# A helical minibinder for a DUF6916 domain

How does a helix get a grip on a sheet? The site we are looking at, on a DUF6916 domain-containing protein from Chloroflexota, offers hydrophobic strands bordered by loops bearing both positive and negative charges. A binder has to cover the greasy surface while negotiating the polar rim.

The target: MLDSLTSADFVPRLQEAFWLSYEPSAPAVEVELIEVTDLGDPPPAGYPIRRRPFSLVFRAPRTCHLPQRIYTLENHTLGQLDLFLVPIGPDSRGMCYEAVFT

Our starting design, an 83-residue minibinder: MNLDFLDDLGLSDEEVKEAKQAFKDAYEELKEEGMTEEGLEEFLEEAEKRVNIQKGNKKDERLVKLLIAIAGALKLEIREANQ

A model of the two together, with the target as the first chain:
């Protein structure tokens, strides 16, 4: 469930494959989780039970050109997640997309 | 609908317009799906809080992308919370 996940659930998934789908009949695209980043300054002691927002960056093949929209991603450990992905441009090894958990 | 909290980030007028459009699109999509007025108000209240967390961030193109991603992520969270 999106509202129960934290960056700690994703850090062990760094460099793991996620399988991205956008249509039921299309082959899934393999992407790699390459960054997990907590967003904003650390809160003072007022948020020990609340989720700190964080972002994920996934790397797809360089030829991948996915529009900005909601995709279903699957990971063997985390199961199926619906994530809004924003293209942030290529790095040296592929095309990168960002998702945010708020 | 008031998105003036996006004006305080030090972004250019074009960048603010792009970010505002992302939040407008998310809001309108929730509305078209039949979201209650309370859910739409929650979206705007939470949007302001999440954007304010980013006020200390670097003022560049990556911040605009991050704001767009926040709008989409918040839409998903509001949708899930109100199903």
């Amino acid at each position: 469930m999106l509202d129960s996940l934290t960056s700690a659930d994703f850090v062990p998934r760094l460099q793991e494959a996620f399988w991205l789908s956008y249509e039921p009949s299309a082959p899934a695209v393999e992407v790699e989780l390459i960054e997990v980043t907590d967003l904003g300054d650390p809160p003072p002691a007022g948020y020990p039970i609340r989720r700190r927002p964080f972002s994920l960056v996934f790397r797809a093949p360089r030829t991948c050109h996915l529009p900005q929209r909601i995709y279903t991603l699957e990971n063997h450990t985390l199961g199926q997640l619906d994530l809004f992905l924003v293209p942030i441009g290529p790095d040296s090894r592929g095309m990168c997309y960002e998702a945010v958990f708020t | 609908m008031n998105l003036d909290f996006l004006d305080d980030l030090g972004l250019s007028d074009e960048e603010v317009k792009e970010a505002k459009q992302a939040f407008k699109d998310a809001y309108e999509e929730l509305k078209e799906e039949g979201m209650t007025e309370e859910g739409l108000e929650e979206f705007l209240e939470e949007a302001e809080k999440r954007v304010n967390i980013q006020k200390g961030n670097k003022k560049d193109e990556r911040l605009v992308k991050l704001l767009i991603a926040i709008a989409g992520a918040l839409k998903l969270e509001i949708r899930e919370a109100n199903q």

Everything here, structures and effects on binding alike, is a model's educated guess, and nothing has been measured. Each mutant is made from the working design, the best so far, and compared with it. Changes always refer to binder residues.

## Helix 3 and the strands

We begin with E80L. In silico, this mutant's affinity is on par with the working design's. E80, on helix 3, sits near the like-charged D3 of the target. Leucine removes that pairing but finds no lasting partner, so the repulsion probably costs little.

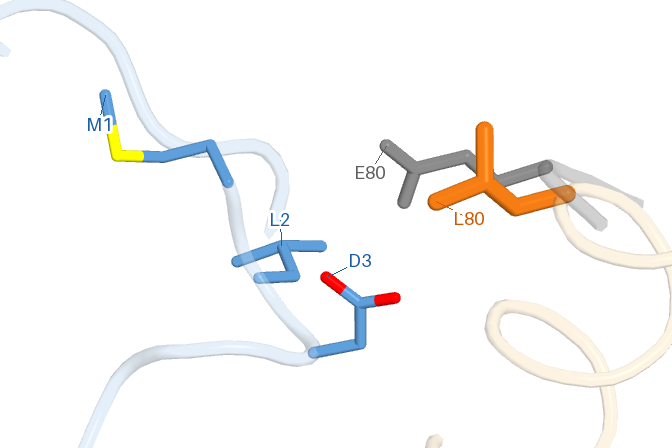
E80L near target M1, L2 and D3, with the old side chain gray, the new one orange and target residues blue. The close-ups each come from a single predicted structure, whose polar contacts are dashed; the text follows the consensus of the predictions, so the two can differ.

With R62Y and L76Y, the predicted association deteriorates sharply, and the model cannot place the binder reliably. Before the changes, loop residue R62 forms a salt bridge with target E98, and L76 nestles against target I70, L83 and F84. Tyrosine cannot supply the charge and may crowd the hydrophobic patch; either could be responsible.

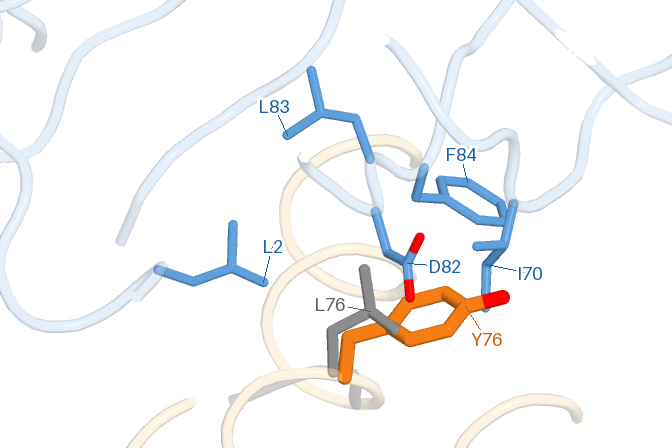
L76Y, overlaid on the earlier pose, near target I70, L83 and F84.

Next we build A69V from the working design. It is predicted to be a far weaker binder, with no dependable docking. A69 lies against target V86 and V100, where there is presumably little room beyond its methyl group.

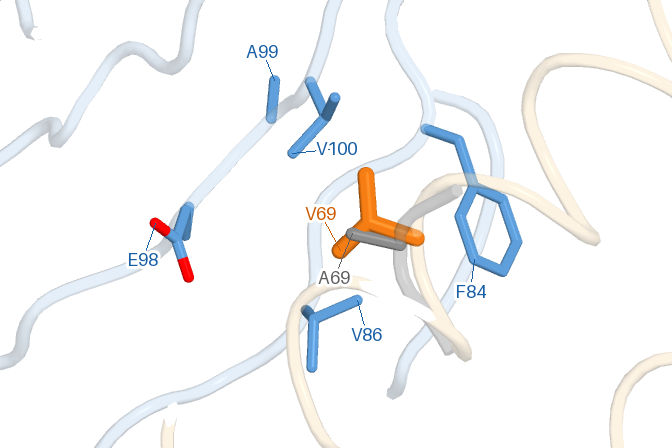
A69V beside target V86 and V100.

According to the prediction, L66V with A73I makes the binder much worse at holding the target, and its position becomes uncertain. L66 normally touches target L39, and A73 touches target V100. One side chain shrinks as the other grows, and this pair alone cannot separate their effects.

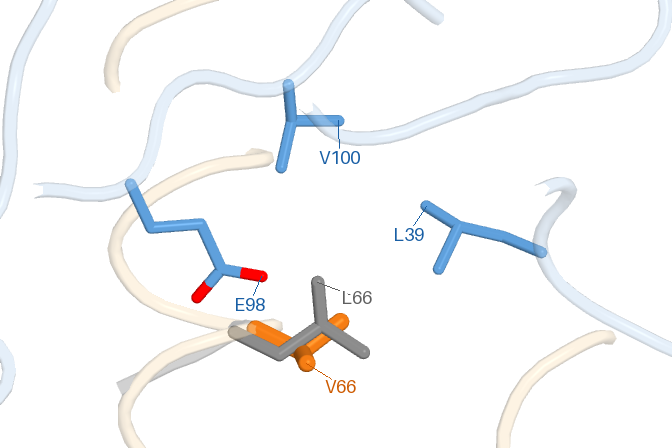
L66V, overlaid on the earlier pose, near target L39, E98 and V100.

Following A69E, computed affinity decreases steeply, leaving no trustworthy arrangement. Glutamate would push a charge between target V86 and V100, but since valine also fails here, size may be trouble enough.

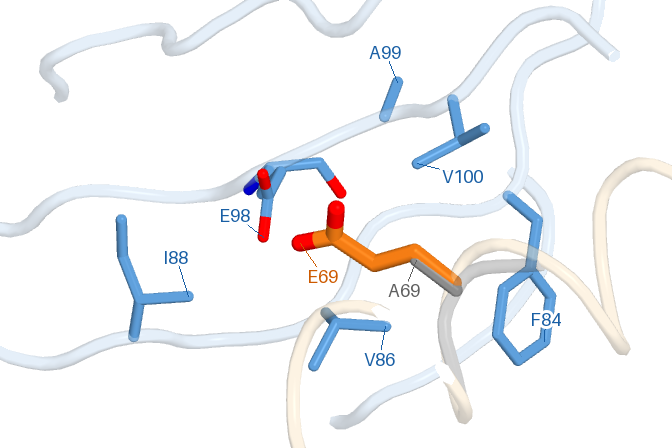
A69E, overlaid on the earlier pose, near target V86, E98 and V100.

As a result of A73I alone, a great deal of predicted affinity is lost, along with a settled binding mode. Alanine probably lets the helix lie close to target V100, while branched isoleucine props it away. This change could account for the earlier pair's decline, so L66V remains unjudged.

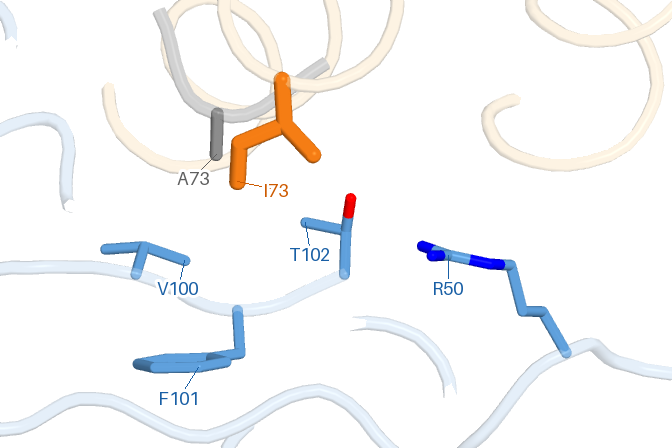
A73I beside target V100, F101 and T102.

## The binder's loop and the flanks of helix 3

In silico, the affinity of the N57E, K75M mutant improves over the working design. N57, in the loop, has no regular partner; glutamate reaches target G40 and hydrogen-bonds to the backbone of D41, despite that residue's like charge. K75 only grazes target I70 and F84, whereas methionine settles against both, plausibly because an uncharged chain suits that greasy surface.

Elsewhere, binder E77 gains a salt bridge to target R50, the R50 residues of the two chains draw close, and binder A69 loses target V86. We cannot divide the credit, and both changes enter the working design.

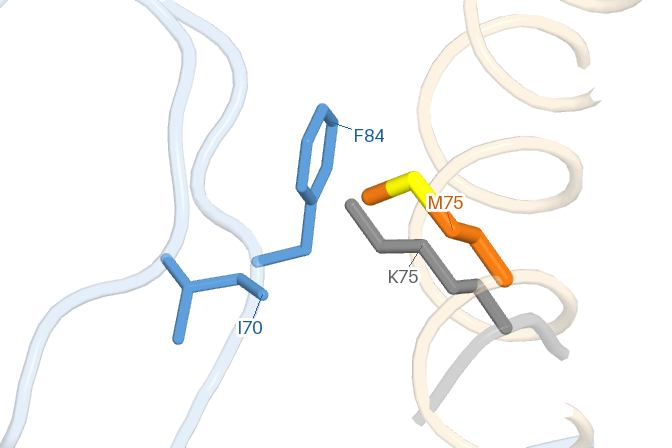
K75M beside target I70 and F84.

With E57R and L66Y, the modelled association seems to deteriorate. Arginine gives up the contacts with target G40 and D41 and merely brushes L39, although its charge might look suited to D41. Tyrosine keeps target L39 and adds E98. The lost backbone hydrogen bond or the added bulk might be to blame.

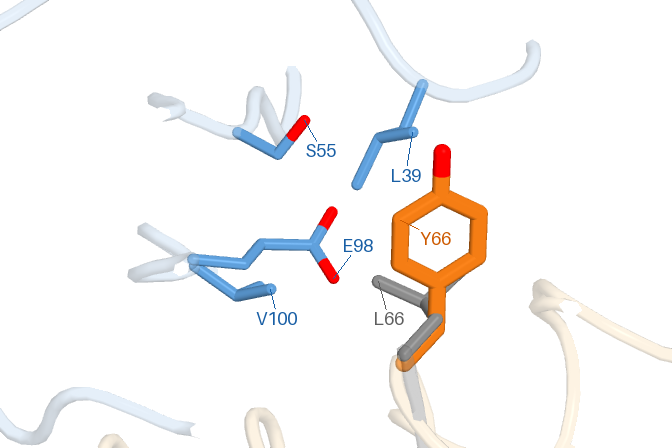
L66Y near target L39, E98 and V100.

We then build L66F from the working design, and it is predicted to be neither stronger nor weaker. The ring retains target L39 and reaches V100. Meanwhile binder Q54 meets target P53, and binder E57 shifts from target D41 toward L39 and the backbone of G40. These rearrangements apparently balance, and we keep leucine.

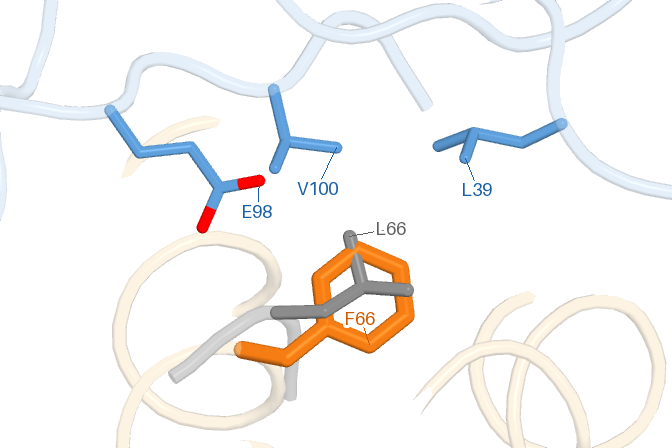
L66F near target L39, E98 and V100.

According to the prediction, I68Q with A69I makes the binder far worse at holding the target, with no convincing placement. In the working design, I68 covers target V86 and A69 meets V100. Enlarging position 69 fits our earlier pattern, though a polar group at 68 may also hurt.

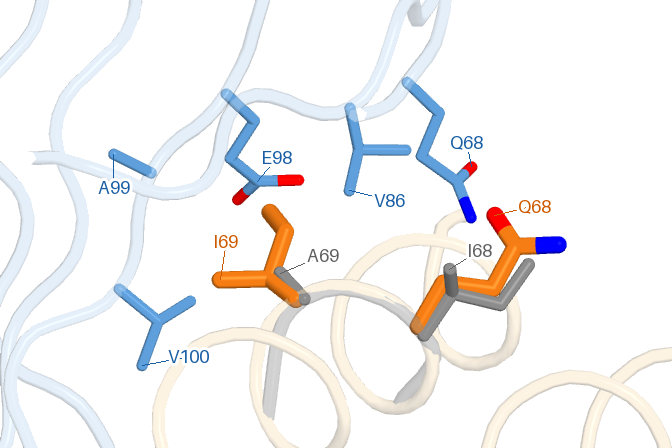
I68Q and A69I, overlaid on the earlier pose, near target V86 and V100.

## The polar rim

Following Q54H and E77D, computed affinity is maintained. Position 54, on helix 2, skims target L39 with either side chain. The shorter aspartate at 77 loses the salt bridge to target R50 and only just reaches T102, suggesting that the bridge is dispensable. Neither change is kept.

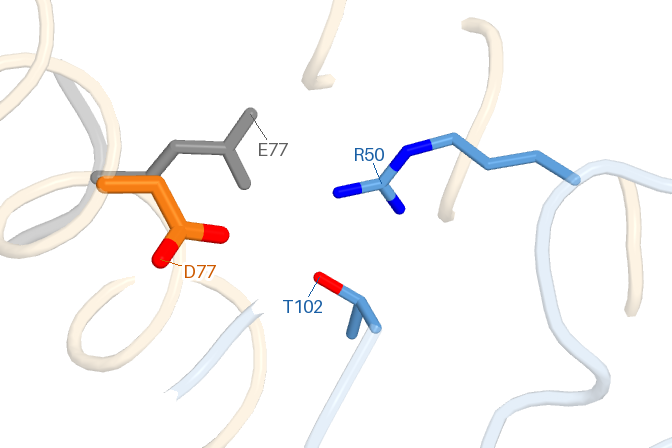
E77D near target R50 and T102.

As a result of K65R, much of the predicted affinity is lost, and the docking turns doubtful. K65 rests against target I88. Arginine preserves the charge, so its broad, flat tip may be the difficulty, but the contacts offer no firm explanation.

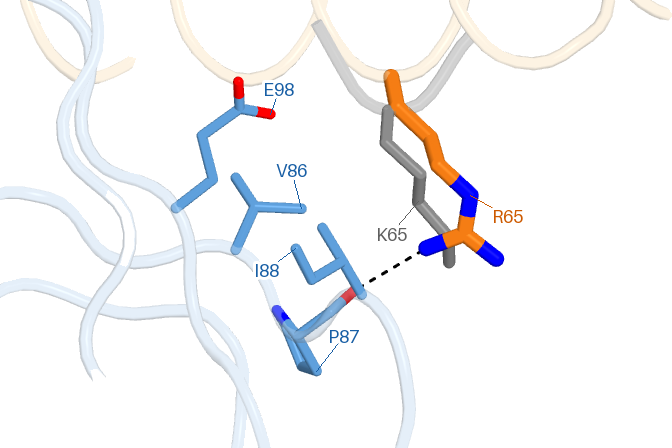
K65R near target V86, P87, I88 and E98.

In silico, the R79K mutant is level with the working design. Both side chains make only glancing contact with target I70, so little seems to depend on the choice. Arginine stays.

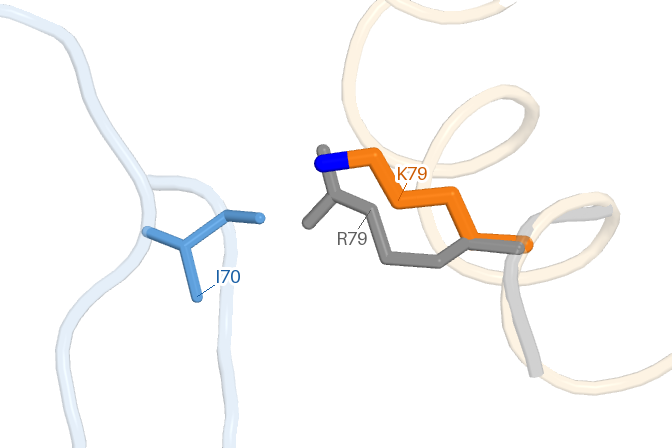
R79K near target I70.

With E77Q, the predicted association seems to improve. The salt bridge to target R50 gives way to a hydrogen bond with the backbone of target T102, and the binder's I70 moves from target T102 to V100. T102 ends the modelled chain, so a neutral amide may suit its terminal carboxylate better than either acid does. We carry Q77 forward.

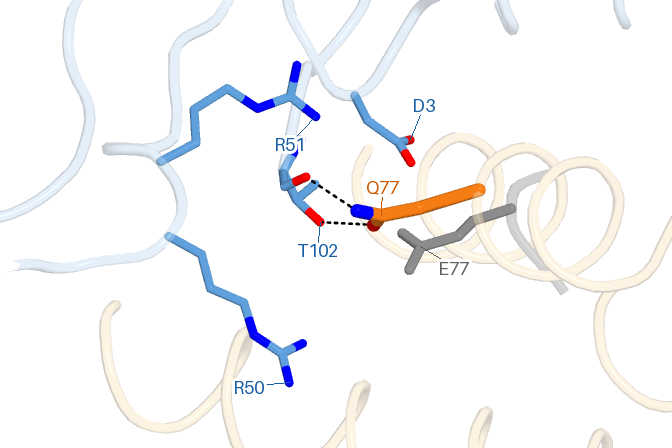
E77Q near target R50, R51 and T102.

## Helix 2 and the target's loop

We build R50Y from the working design, and it is predicted to be the stronger binder. The binder's arginine, on helix 2, touches and hydrogen-bonds to target T102. Tyrosine still touches T102, but also lies against target I49 and P53 and hydrogen-bonds to the backbone of target R50. Neighbouring binder K49 now engages target Y47 and P48.

The likely benefit is a ring that fits this partly hydrophobic loop without bringing positive charge near its arginines. Y50 joins the working design.

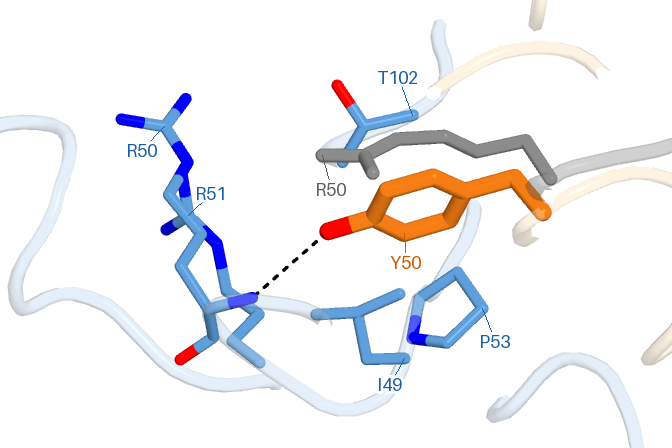
R50Y beside target I49, R50, P53 and T102.

## The middle and end of helix 3

According to the prediction, L66F with L76K makes the binder much worse at holding the target, and no reliable complex emerges. A ring replaces the leucine touching target L39, and a charge replaces the leucine against target I70, L83 and F84. Burying lysine should be costly, but the pair does not isolate that cost.

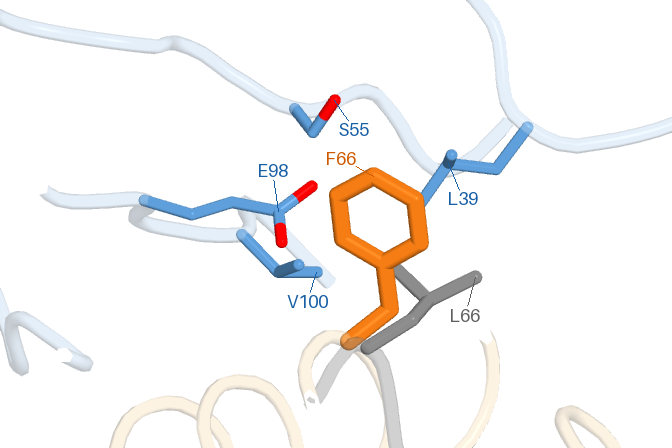
L66F, overlaid on the earlier pose, near target L39, E98 and V100.

Following L66F alone, computed affinity decreases sharply. The ring again touches target L39 and V100, and small contacts appear along helix 3, but binder K49 loses target Y47 and P48. This same change was neutral before E77Q and R50Y. Perhaps the ring shifts the binder enough to undo the newly formed loop contacts. It also means we cannot pin the preceding decline on L76K.

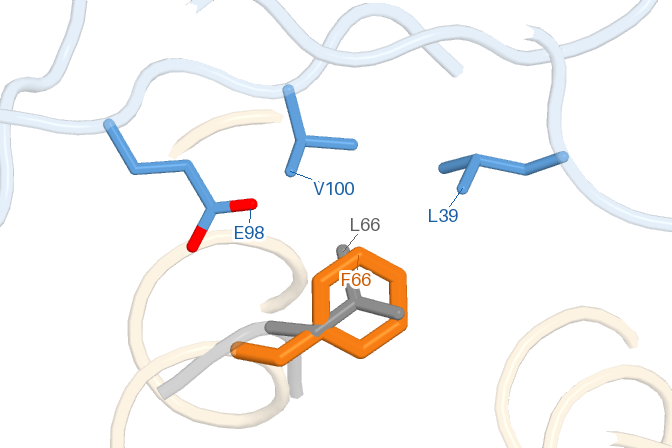
L66F beside target L39, E98 and V100.

## What this target wants

The best design carries R50Y, N57E, K75M and E77Q. It is predicted to bind far better than the start, with a confidently modelled interface.

Its sequence: MNLDFLDDLGLSDEEVKEAKQAFKDAYEELKEEGMTEEGLEEFLEEAEKYVNIQKGEKKDERLVKLLIAIAGALMLQIREANQ

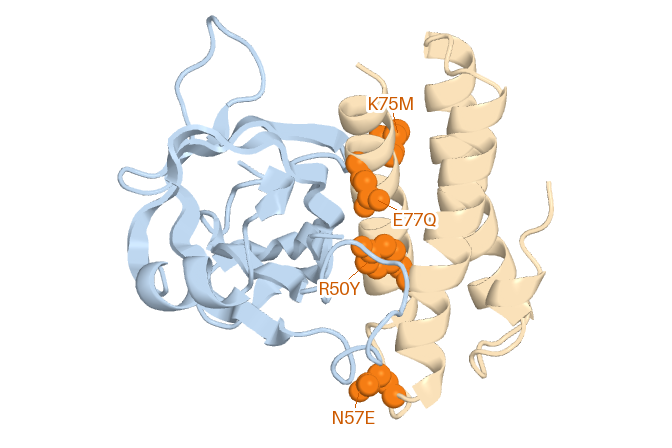
The final complex, target pale blue and binder pale orange, with side chains that differ from the start as orange spheres.

The predictions favor a close-lying helix 3, with alanines at binder positions 69 and 73 over target V100. Around them sit hydrophobic side chains: L66 against target L39, I68 against V86, and M75 and L76 on the patch around target I70 and F84.

At the rim, they favor tyrosine at binder position 50, helped by K49 and I53, to hold the target loop from Y47 to P53, and neutral glutamine at 77 for target T102. Binder K65 is best left as lysine against target I88. R62, paired with target E35 and E98, and E57, beside target G40, are worth retaining, though neither was changed alone. Binder positions 54, 79 and 80 tolerate the changes tried.

What the predictions discourage is extra bulk at 69 and 73, arginine at 65, and an aromatic ring at 66 once helix 2 has engaged the target's loop.